# Editing a nanobody against a DUF1027 protein

The target is a DUF1027 domain-containing protein from Jeotgalicoccus: MITIDHMNFELVENYRDAFDEKVFIEKYSELLNKYDYIVGDVGYEKLRLAGFYKNSKRKVEPDKRVNAIEEYLNEYCNFGCAYFILRKVSKQELKEQAEKSVPEPTEEVNEEAGS

The binder starts as this nanobody, numbered sequentially along its chain: DVQLVESGGGLVNPGGSLRLSCAASGRDIGDFPTGWFRQAPGKEREFVVAIGLTGRTFDAVSLEGRFTISRDNAKNTVYLQINSLRPEDTAVYYCASLRSSDGFISILVKYVAYWGQGTLVTVSS

Predicted structure:
């Protein structure tokens, strides 16, 4: 979990190990505070950040919704480039997660599914 | 309240194909990873396939690519296409809303956020 400006973010996708917390914090802008999701890509060795709204958000442009992330990455992140996705997590959601947490490690899925 | 409702199960012949549907309500299906699990009689629930936010999919290697997940955001629905059905594919199939941790989708049953009620697929000879 990543905290910036009293907001909490969960790393929900990290394709090809794109996420570097130090670099993300350095690149972060208050203009991103309003978004529900932050996508970072490393298409040309330099991190770029883009904000997206959850799909249910009213009165936003379609290219700014989560549904548009795939097309955005295809346009800016040539086949196979590294990217990550952060999701903003509310304080209430964090409390609920803590109450249901177990101490055991999470089993993870990558490009090859495993159990 | 989030609900996931599976449909499309039934009796099929070996070698056949079937498409299952998972209709979501209370949550947009495209905002979170979604997966399919199955539970055969007398066995533990096991991961089959998942789809992430970007449309990337992840499947259980042991299933040899016979299971394909897709998503229709306009209908708020996720599908499971099952091809080349075998008697060992007989199971209750569950749609699940998944969580992510440290950049990976969790496929552990205990960390699933929401389950559907399941739909039964029976493969006979």
């Amino acid at each position: 979990m990543i905290t910036i400006d009293h907001m909490n973010f969960e790393l929900v996708e990290n394709y090809r190990d794109a996420f570097d917390e130090k670099v993300f914090i350095e690149k972060y802008s208050e203009l991103l505070n309003k978004y529900d999701y932050i996508v970072g890509d490393v298409g040309y060795e330099k991190l770029r950040l883009a904000g997206f709204y959850k799909n249910s958000k009213r009165k936003v442009e379609p290219d700014k919704r989560v549904n548009a992330i795939e097309e955005y990455l295809n346009e800016y992140c040539n086949f196979g480039c590294a990217y990550f996705i952060l999701r903003k997590v509310s304080k209430q959601e964090l409390k609920e997660q803590a109450e249901k947490s177990v101490p055991e490690p999470t089993e993870e899925v990558n490009e090859e599914a495993g159990s | 309240d989030v609900q996931l409702v599976e449909s499309g199960g039934g009796l099929v012949n070996p070698g056949g194909s079937l498409r299952l549907s998972c209709a979501a309500s209370g949550r947009d299906i495209g905002d979170f990873p979604t997966g399919w699990f199955r539970q055969a009689p007398g066995k533990e629930r096991e991961f089959v396939v998942a789809i992430g936010l970007t449309g990337r999919t992840f499947d259980a290697v042991s299933l040899e690519g016979r299971f394909t997940i897709s998503r229709d955001n306009a209908k708020n629905t996720v599908y499971l296409q099952i091809n080349s059905l075998r008697p060992e594919d007989t199971a209750v199939y569950y749609c699940a809303s998944l969580r992510s941790s440290d950049g990976f989708i969790s496929i552990l049953v205990k960390y699933v956020a929401y389950w559907g009620q399941g739909t039964l697929v029976t493969v006979s000879s």

Nothing here has been measured; every structure and every outcome is a computed prediction.

## CDR1 and CDR2

The first mutant carries T34N, in the binder's CDR1, where the threonine makes no lasting contact with the target. Taken alone, the edit is predicted to make the nanobody bind more tightly than the starting design. The asparagine makes no lasting contact either, but the binder settles into a different pose, so the effect is probably indirect. This mutant becomes the parent, the design on which further edits are made.

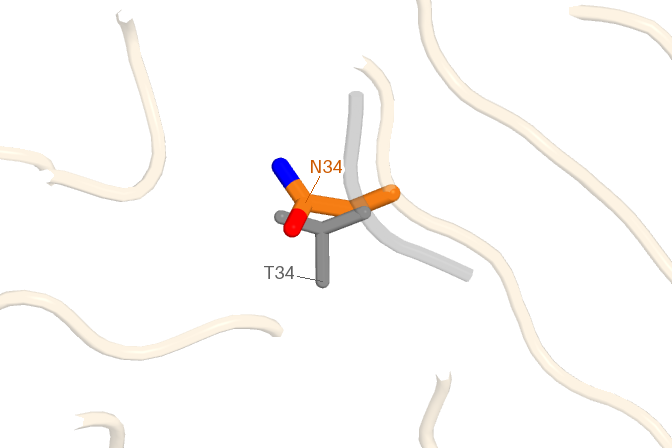
T34N, with the old side chain in gray and the new in orange; target residues, blue in close-ups, are too distant to appear here. Here and below, any dashes link polar atoms that lie close in one sampled model; the text follows the consensus of the predictions, so the two can differ.

T54D puts a negative charge in CDR2, replacing a threonine that rests against the target's Y83 and hydrogen-bonds to it. It would seem that the edit leaves predicted affinity far lower. No reliable pose emerges, and the parent stays. A likely reason is that aspartate is costly to strip of water beside an aromatic ring.

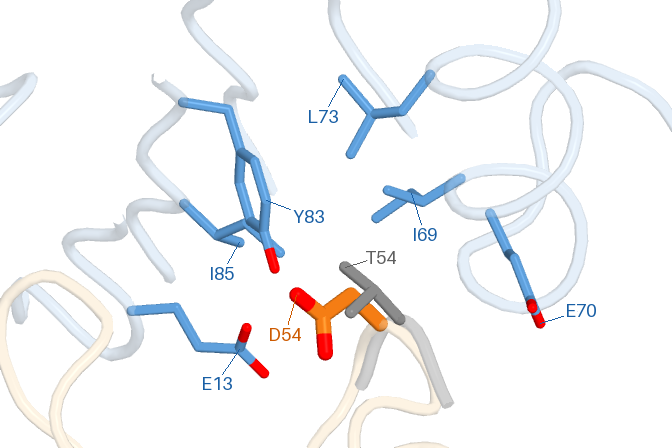
T54D laid onto the parent's pose, near target I69, E70, Y83 and I85.

G30D adds an acidic side chain in CDR1, where the glycine only grazes the target's N55, V66 and N67. Should the binder carry it, affinity is expected to fall steeply. The mutant has no dependable pose to inspect, but a charge may sit poorly beside V66, or the loop may miss the flexibility of glycine.

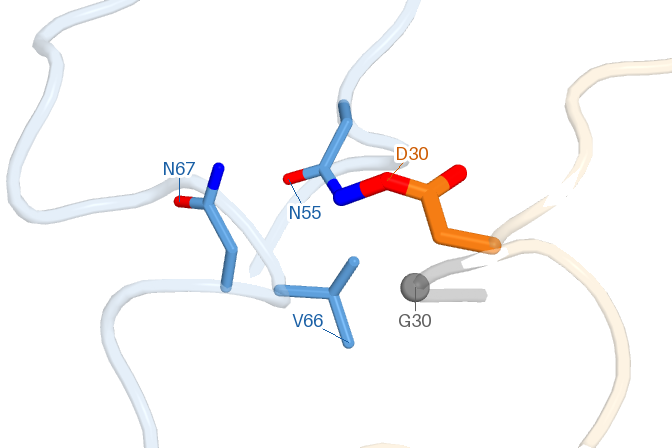
G30D beside target N55, V66 and N67.

L53F changes a CDR2 leucine that lies against the target's Y37 and I85 while its backbone hydrogen-bonds to E13. On its own, this mutant is predicted to bind far less tightly than the parent. Its placement on the target becomes uncertain. Both side chains are hydrophobic, so the trouble may be how a flat ring fits with the rest of the binder unchanged.

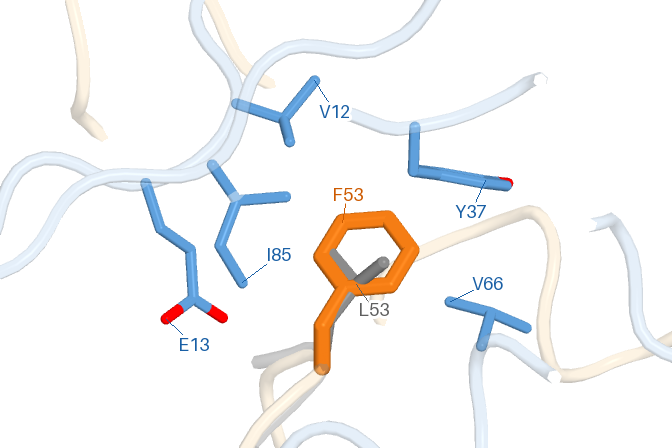
L53F among target V12, E13, Y37, V66 and I85.

G30N returns to the glycine that skims the target's N55, V66 and N67, this time with a neutral amide. The edit seems to leave computed affinity lower, and again no convincing pose forms. The loss is smaller than with aspartate, which suggests that a polar group is unwelcome here and that charge adds to the penalty.

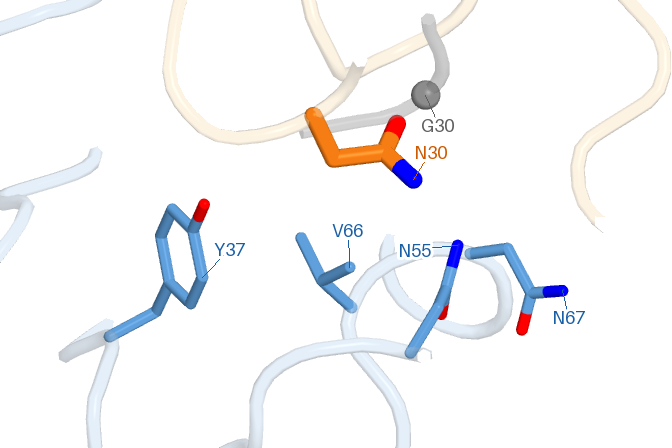
G30N with target Y37, N55, V66 and N67.

The next mutant rewrites a stretch of CDR2 with G52N, L53S and T54Y. On the target, the glycine brushes E13, the leucine contacts E13, Y37 and I85, and the threonine bonds to Y83. Should the binder carry all three, its predicted affinity will drop sharply. The complex cannot be modelled with confidence. Losing the leucine's hydrophobic surface is a plausible cause, but no single edit can take the blame.

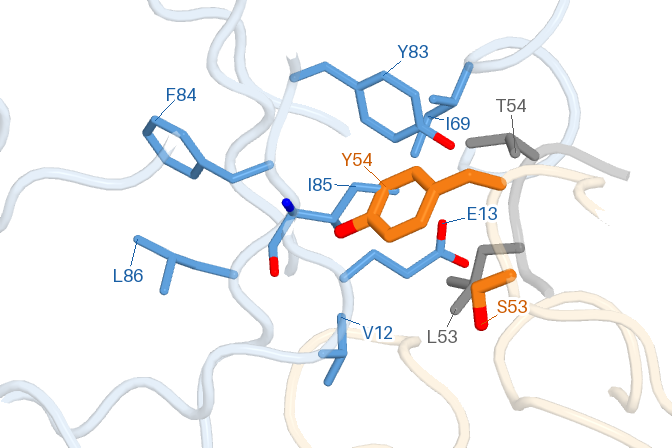
T54Y and L53S laid onto the parent's pose, near target V12, E13, Y83 and I85.

G30V, L53Y and G103H span all three binding loops. G30 lies lightly by the target's N55, V66 and N67, and L53 touches its E13, Y37 and I85. G103, in CDR3, pairs backbone to backbone with target L11 and N14. Taken as a whole, the mutant is predicted to bind about as tightly as the parent, and it is not kept.

In a shifted pose, V30 presses on target N55, V66 and N67, while Y53 keeps the leucine's partners and adds V12 and V66. The binder's D28 and S101 gain hydrogen bonds, but H103 holds no steady contact, and D31 and N73 each give up a bond. Gains and losses may simply cancel. Evidently position 30 can take a side chain and position 53 a ring, at least in this company.

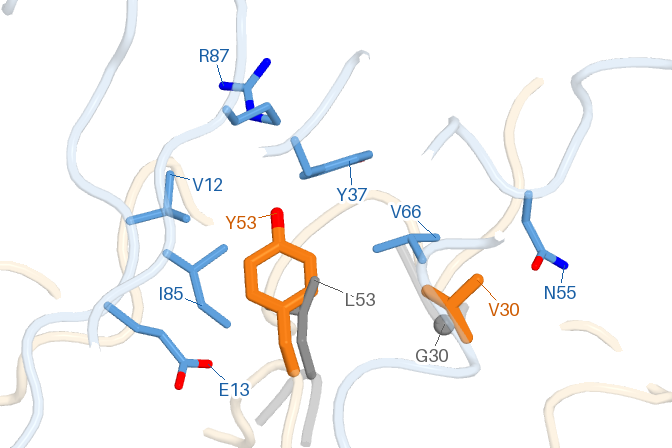
L53Y and G30V with target V12, E13, Y37, N55, V66 and I85.

T54L swaps the CDR2 threonine, with its hydrogen bond to target Y83, for a purely hydrocarbon side chain. It would seem that this leaves predicted affinity far higher, and the mutant becomes the new parent.

The leucine nestles between I69 and E70 on a target helix and Y83 and I85 on a strand. The pose adjusts, bringing the binder's P33 and L53 against target V12 and its R99 against Q97. Meanwhile L53 loses its backbone bond to target E13, and the framework's N73 leaves target N67. Filling a largely hydrophobic pocket is apparently worth more than the hydrogen bonds surrendered, a reading that also fits the poor showing of aspartate.

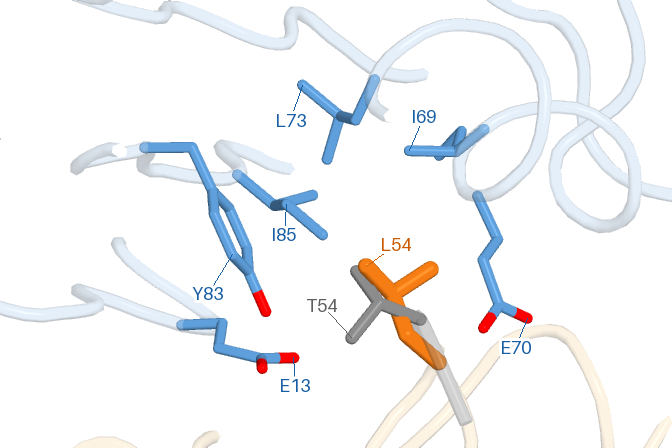
T54L among target I69, E70, L73, Y83 and I85.

## CDR1 and the target's R87

F32I replaces a CDR1 phenylalanine that leans on the target's R87. Should the binder carry it, its modelled affinity will fall a long way below that of the new parent. No trustworthy pose is found. An aromatic face can interact favorably with arginine's flat, positively charged end, and isoleucine, though hydrophobic, probably cannot stand in for it.

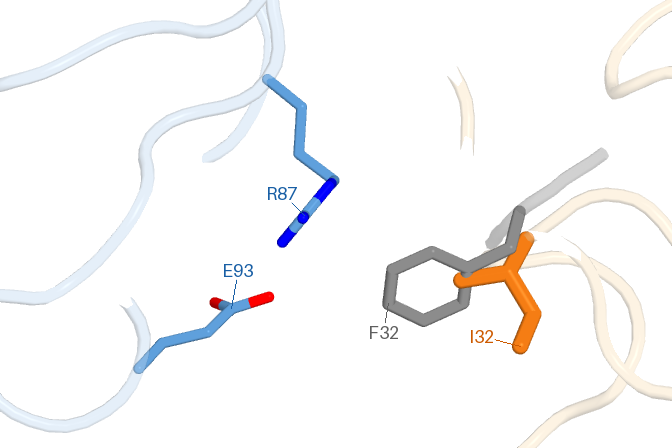
F32I beside target R87 and E93.

F32D trades the same ring, and its contact with target R87, for a carboxylate. By itself, the edit is expected to make binding far weaker. A salt bridge looks possible on paper, yet the mutant finds no clear seat on the target. Aspartate lacks the ring's broad surface, and the target's nearby E93 may repel it.

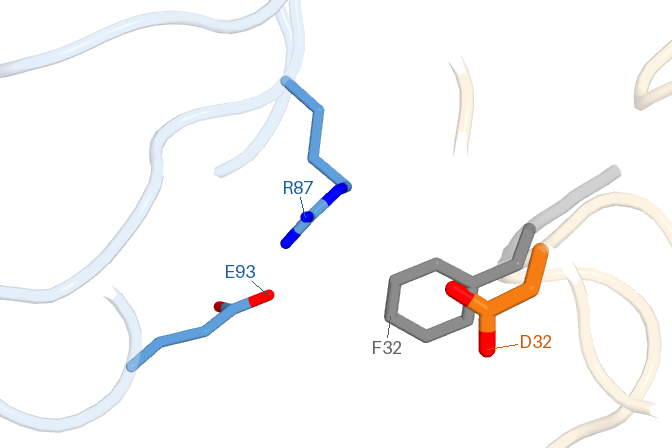
F32D beside target R87 and E93.

I29F enlarges a CDR1 residue that has no stable contact with the target. The edit appears to leave predicted affinity lower. The phenylalanine finds no target partner either, although the neighboring G30 gains a backbone hydrogen bond to target N55. The contacts do not explain the loss.

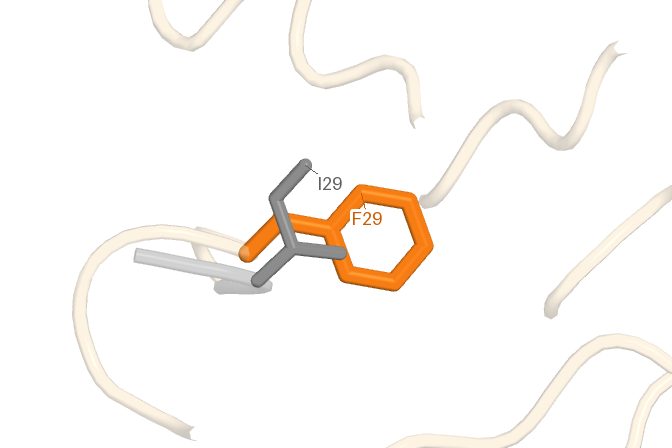
I29F, with no target residue near enough to draw.

## CDR2, CDR3 and the target's strands

L54F puts a ring in place of the leucine that sits among the target's I69, E70, Y83 and I85. If the binder carries it, computed affinity will fall heavily. The pose is no longer well defined. Hydrophobicity alone seems insufficient for this pocket, where phenylalanine is probably too large or too rigid.

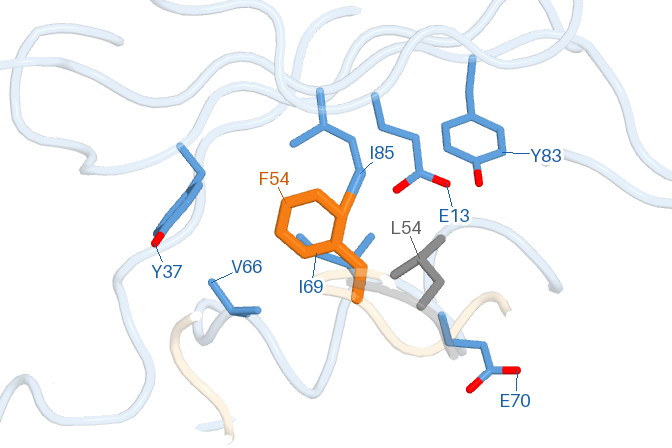
L54F among target Y37, V66, I69, E70, Y83 and I85.

G52L adds bulk to the CDR2 glycine that just reaches the target's E13. Taken alone, this mutant is predicted to bind much less tightly than the parent. The leucine does lie against E13, but over in CDR3, S100 loses its hydrogen bond to the backbone of target V12. The added side chain may keep the binder from seating closely along that strand.

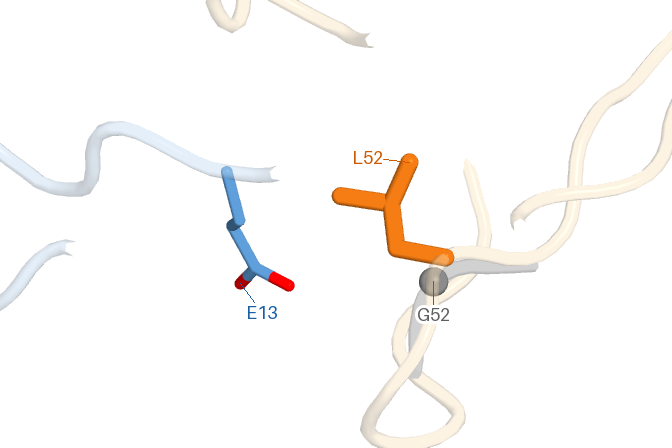
G52L next to target E13.

F32Y, F58Y and S101I arrive together. F32 rests on target R87, F58 in CDR2 has no regular partner, and S101 in CDR3 pairs its backbone with that of target V12. It would seem that the trio leaves predicted affinity higher, and all three edits pass into the parent.

Y32 stays on R87, and its hydroxyl allows a hydrogen bond to the target's K54. I101 preserves the backbone pairing and adds side-chain contact with target E13, which Y58 only grazes. The binder's L53 also recovers its backbone bond to E13. The gain plausibly comes from adding contacts while preserving existing ones, though the credit cannot be divided among the edits.

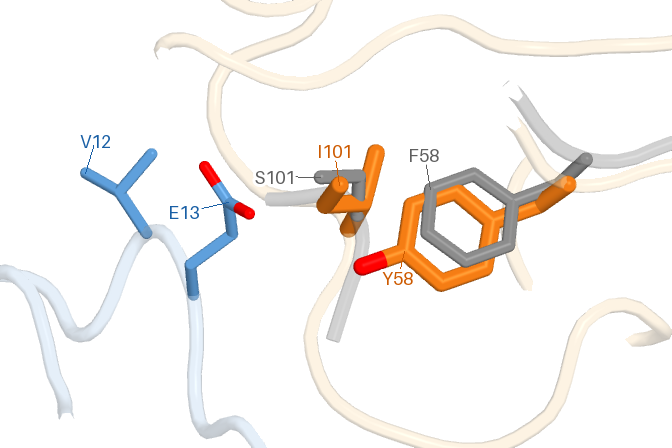
S101I and F58Y with target V12 and E13.

I101Y changes the newly placed isoleucine, which bonds to the backbone of target V12 and lies against E13. Should the binder carry it, expected affinity will fall greatly. The pose moves, and the tyrosine keeps neither contact. A bulky ring probably cannot fit while the backbones stay paired, which would explain how a side-chain edit costs a main-chain bond.

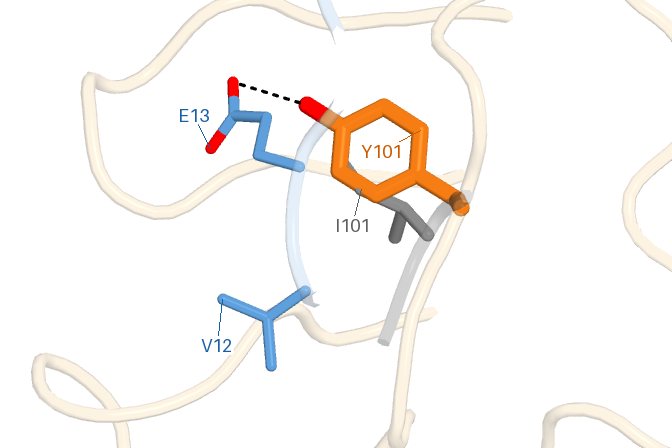
I101Y beside target V12 and E13.

## The target's N55 loop and the surrounding surface

D31E lengthens an acidic CDR1 residue by one carbon. The aspartate lies against the target's K54 and N55, hydrogen-bonds to both the side chain and backbone of N55, and bonds to Y37 through its own backbone. Alone, the edit is predicted to leave binding about as tight as before, so the parent stands. Glutamate keeps everything except the bond to the N55 side chain, and the binder's D28 picks up a bond to N55, perhaps compensating.

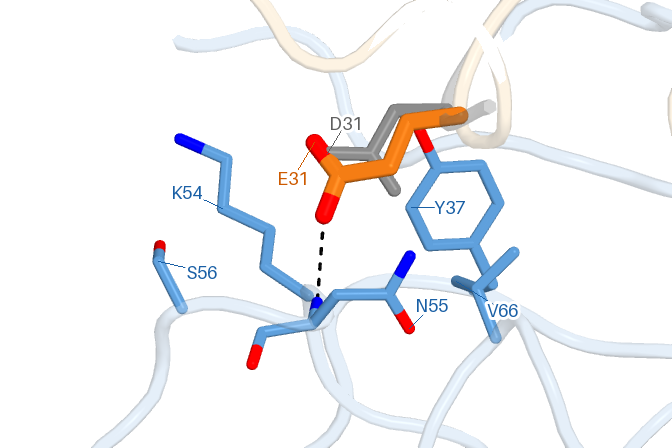
D31E with target Y37, K54, N55, S56 and V66.

R56L, R99H and Y111L come as a set. In CDR2, R56 rests on target Y15. In CDR3, R99 forms a salt bridge with target E10, lies against Q97 and bonds through its backbone to R87, while Y111 skims E10. Together, the edits seem to leave modelled affinity lower.

The pose shifts, with L56 touching target Y15 and Y83, H99 hydrogen-bonding to Q97, and L111 making no persistent contact. Position 99 loses its links to E10 and R87, which is a reasonable suspect because histidine is shorter than arginine and mostly uncharged. No mutant tests that edit alone, however.

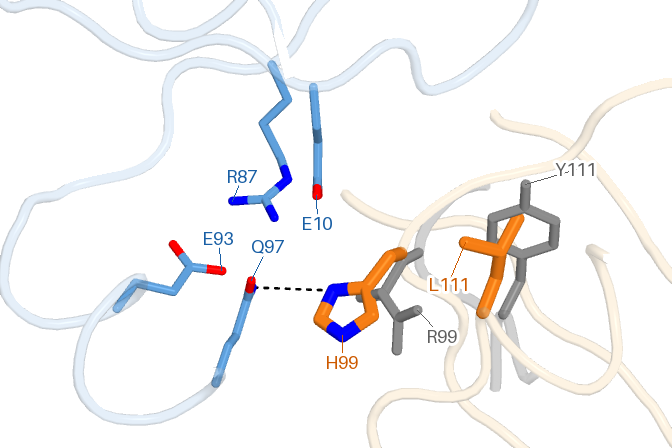
R99H and Y111L with target E10, R87, E93 and Q97.

Y111R places a positive charge where the CDR3 tyrosine makes glancing contact with the target's E10. Should the binder carry it, predicted affinity will hold roughly steady, and the edit is not retained. The arginine forms no lasting contact despite the acidic residues nearby, suggesting that this position contributes little.

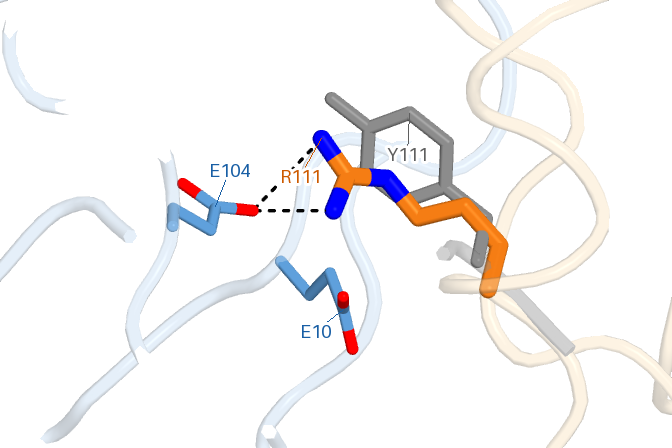
Y111R near target E10 and E104.

L54I moves the branch point of the CDR2 side chain lodged against the target's I69, E70, Y83 and I85. Taken alone, this mutant is expected to bind about as tightly as the parent, which keeps its leucine. Isoleucine loses touch with I85 but holds the other partners, so the pocket seems to accept either aliphatic shape at this size.

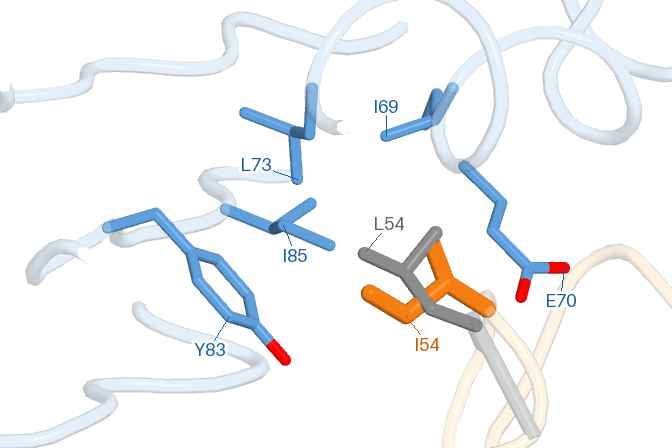
L54I among target I69, E70, L73, Y83 and I85.

## The whole interface

The best design carries F32Y, T34N, T54L, F58Y and S101I. It is predicted to bind far more tightly than the starting nanobody, and its interface is modelled with confidence.

Its sequence is: DVQLVESGGGLVNPGGSLRLSCAASGRDIGDYPNGWFRQAPGKEREFVVAIGLLGRTYDAVSLEGRFTISRDNAKNTVYLQINSLRPEDTAVYYCASLRSIDGFISILVKYVAYWGQGTLVTVSS

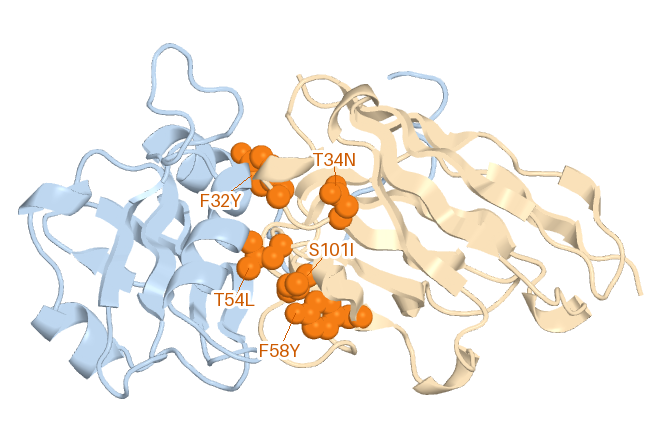
The final complex, with the target in pale blue, the binder in pale orange and the side chains that differ from the start as orange spheres.

The predictions favor, most clearly, a medium-sized aliphatic side chain at binder position 54, either leucine or isoleucine, facing the target's I69, E70 and Y83. Beside it they favor leucine at 53, against target Y37 and I85, and glycine at 52.

In CDR1, they favor an aromatic ring at 32 against target R87, with tyrosine also reaching K54. Either aspartate or glutamate serves at 31 against target N55, and asparagine at 34 appears to help indirectly. In CDR3, the favored arrangement keeps S100 and I101 hydrogen-bonded to the target's backbone around V12, and R99 paired with E10.

They argue against aspartate or phenylalanine at binder position 54, losing the ring at 32, polar side chains at 30, bulk at 52 and tyrosine at 101. Phenylalanine is also disfavored as a lone edit at 29 or 53. Overall, the modelled target rewards a snug hydrophobic fit beside Y83 and an undisturbed backbone pairing along its V12 strand.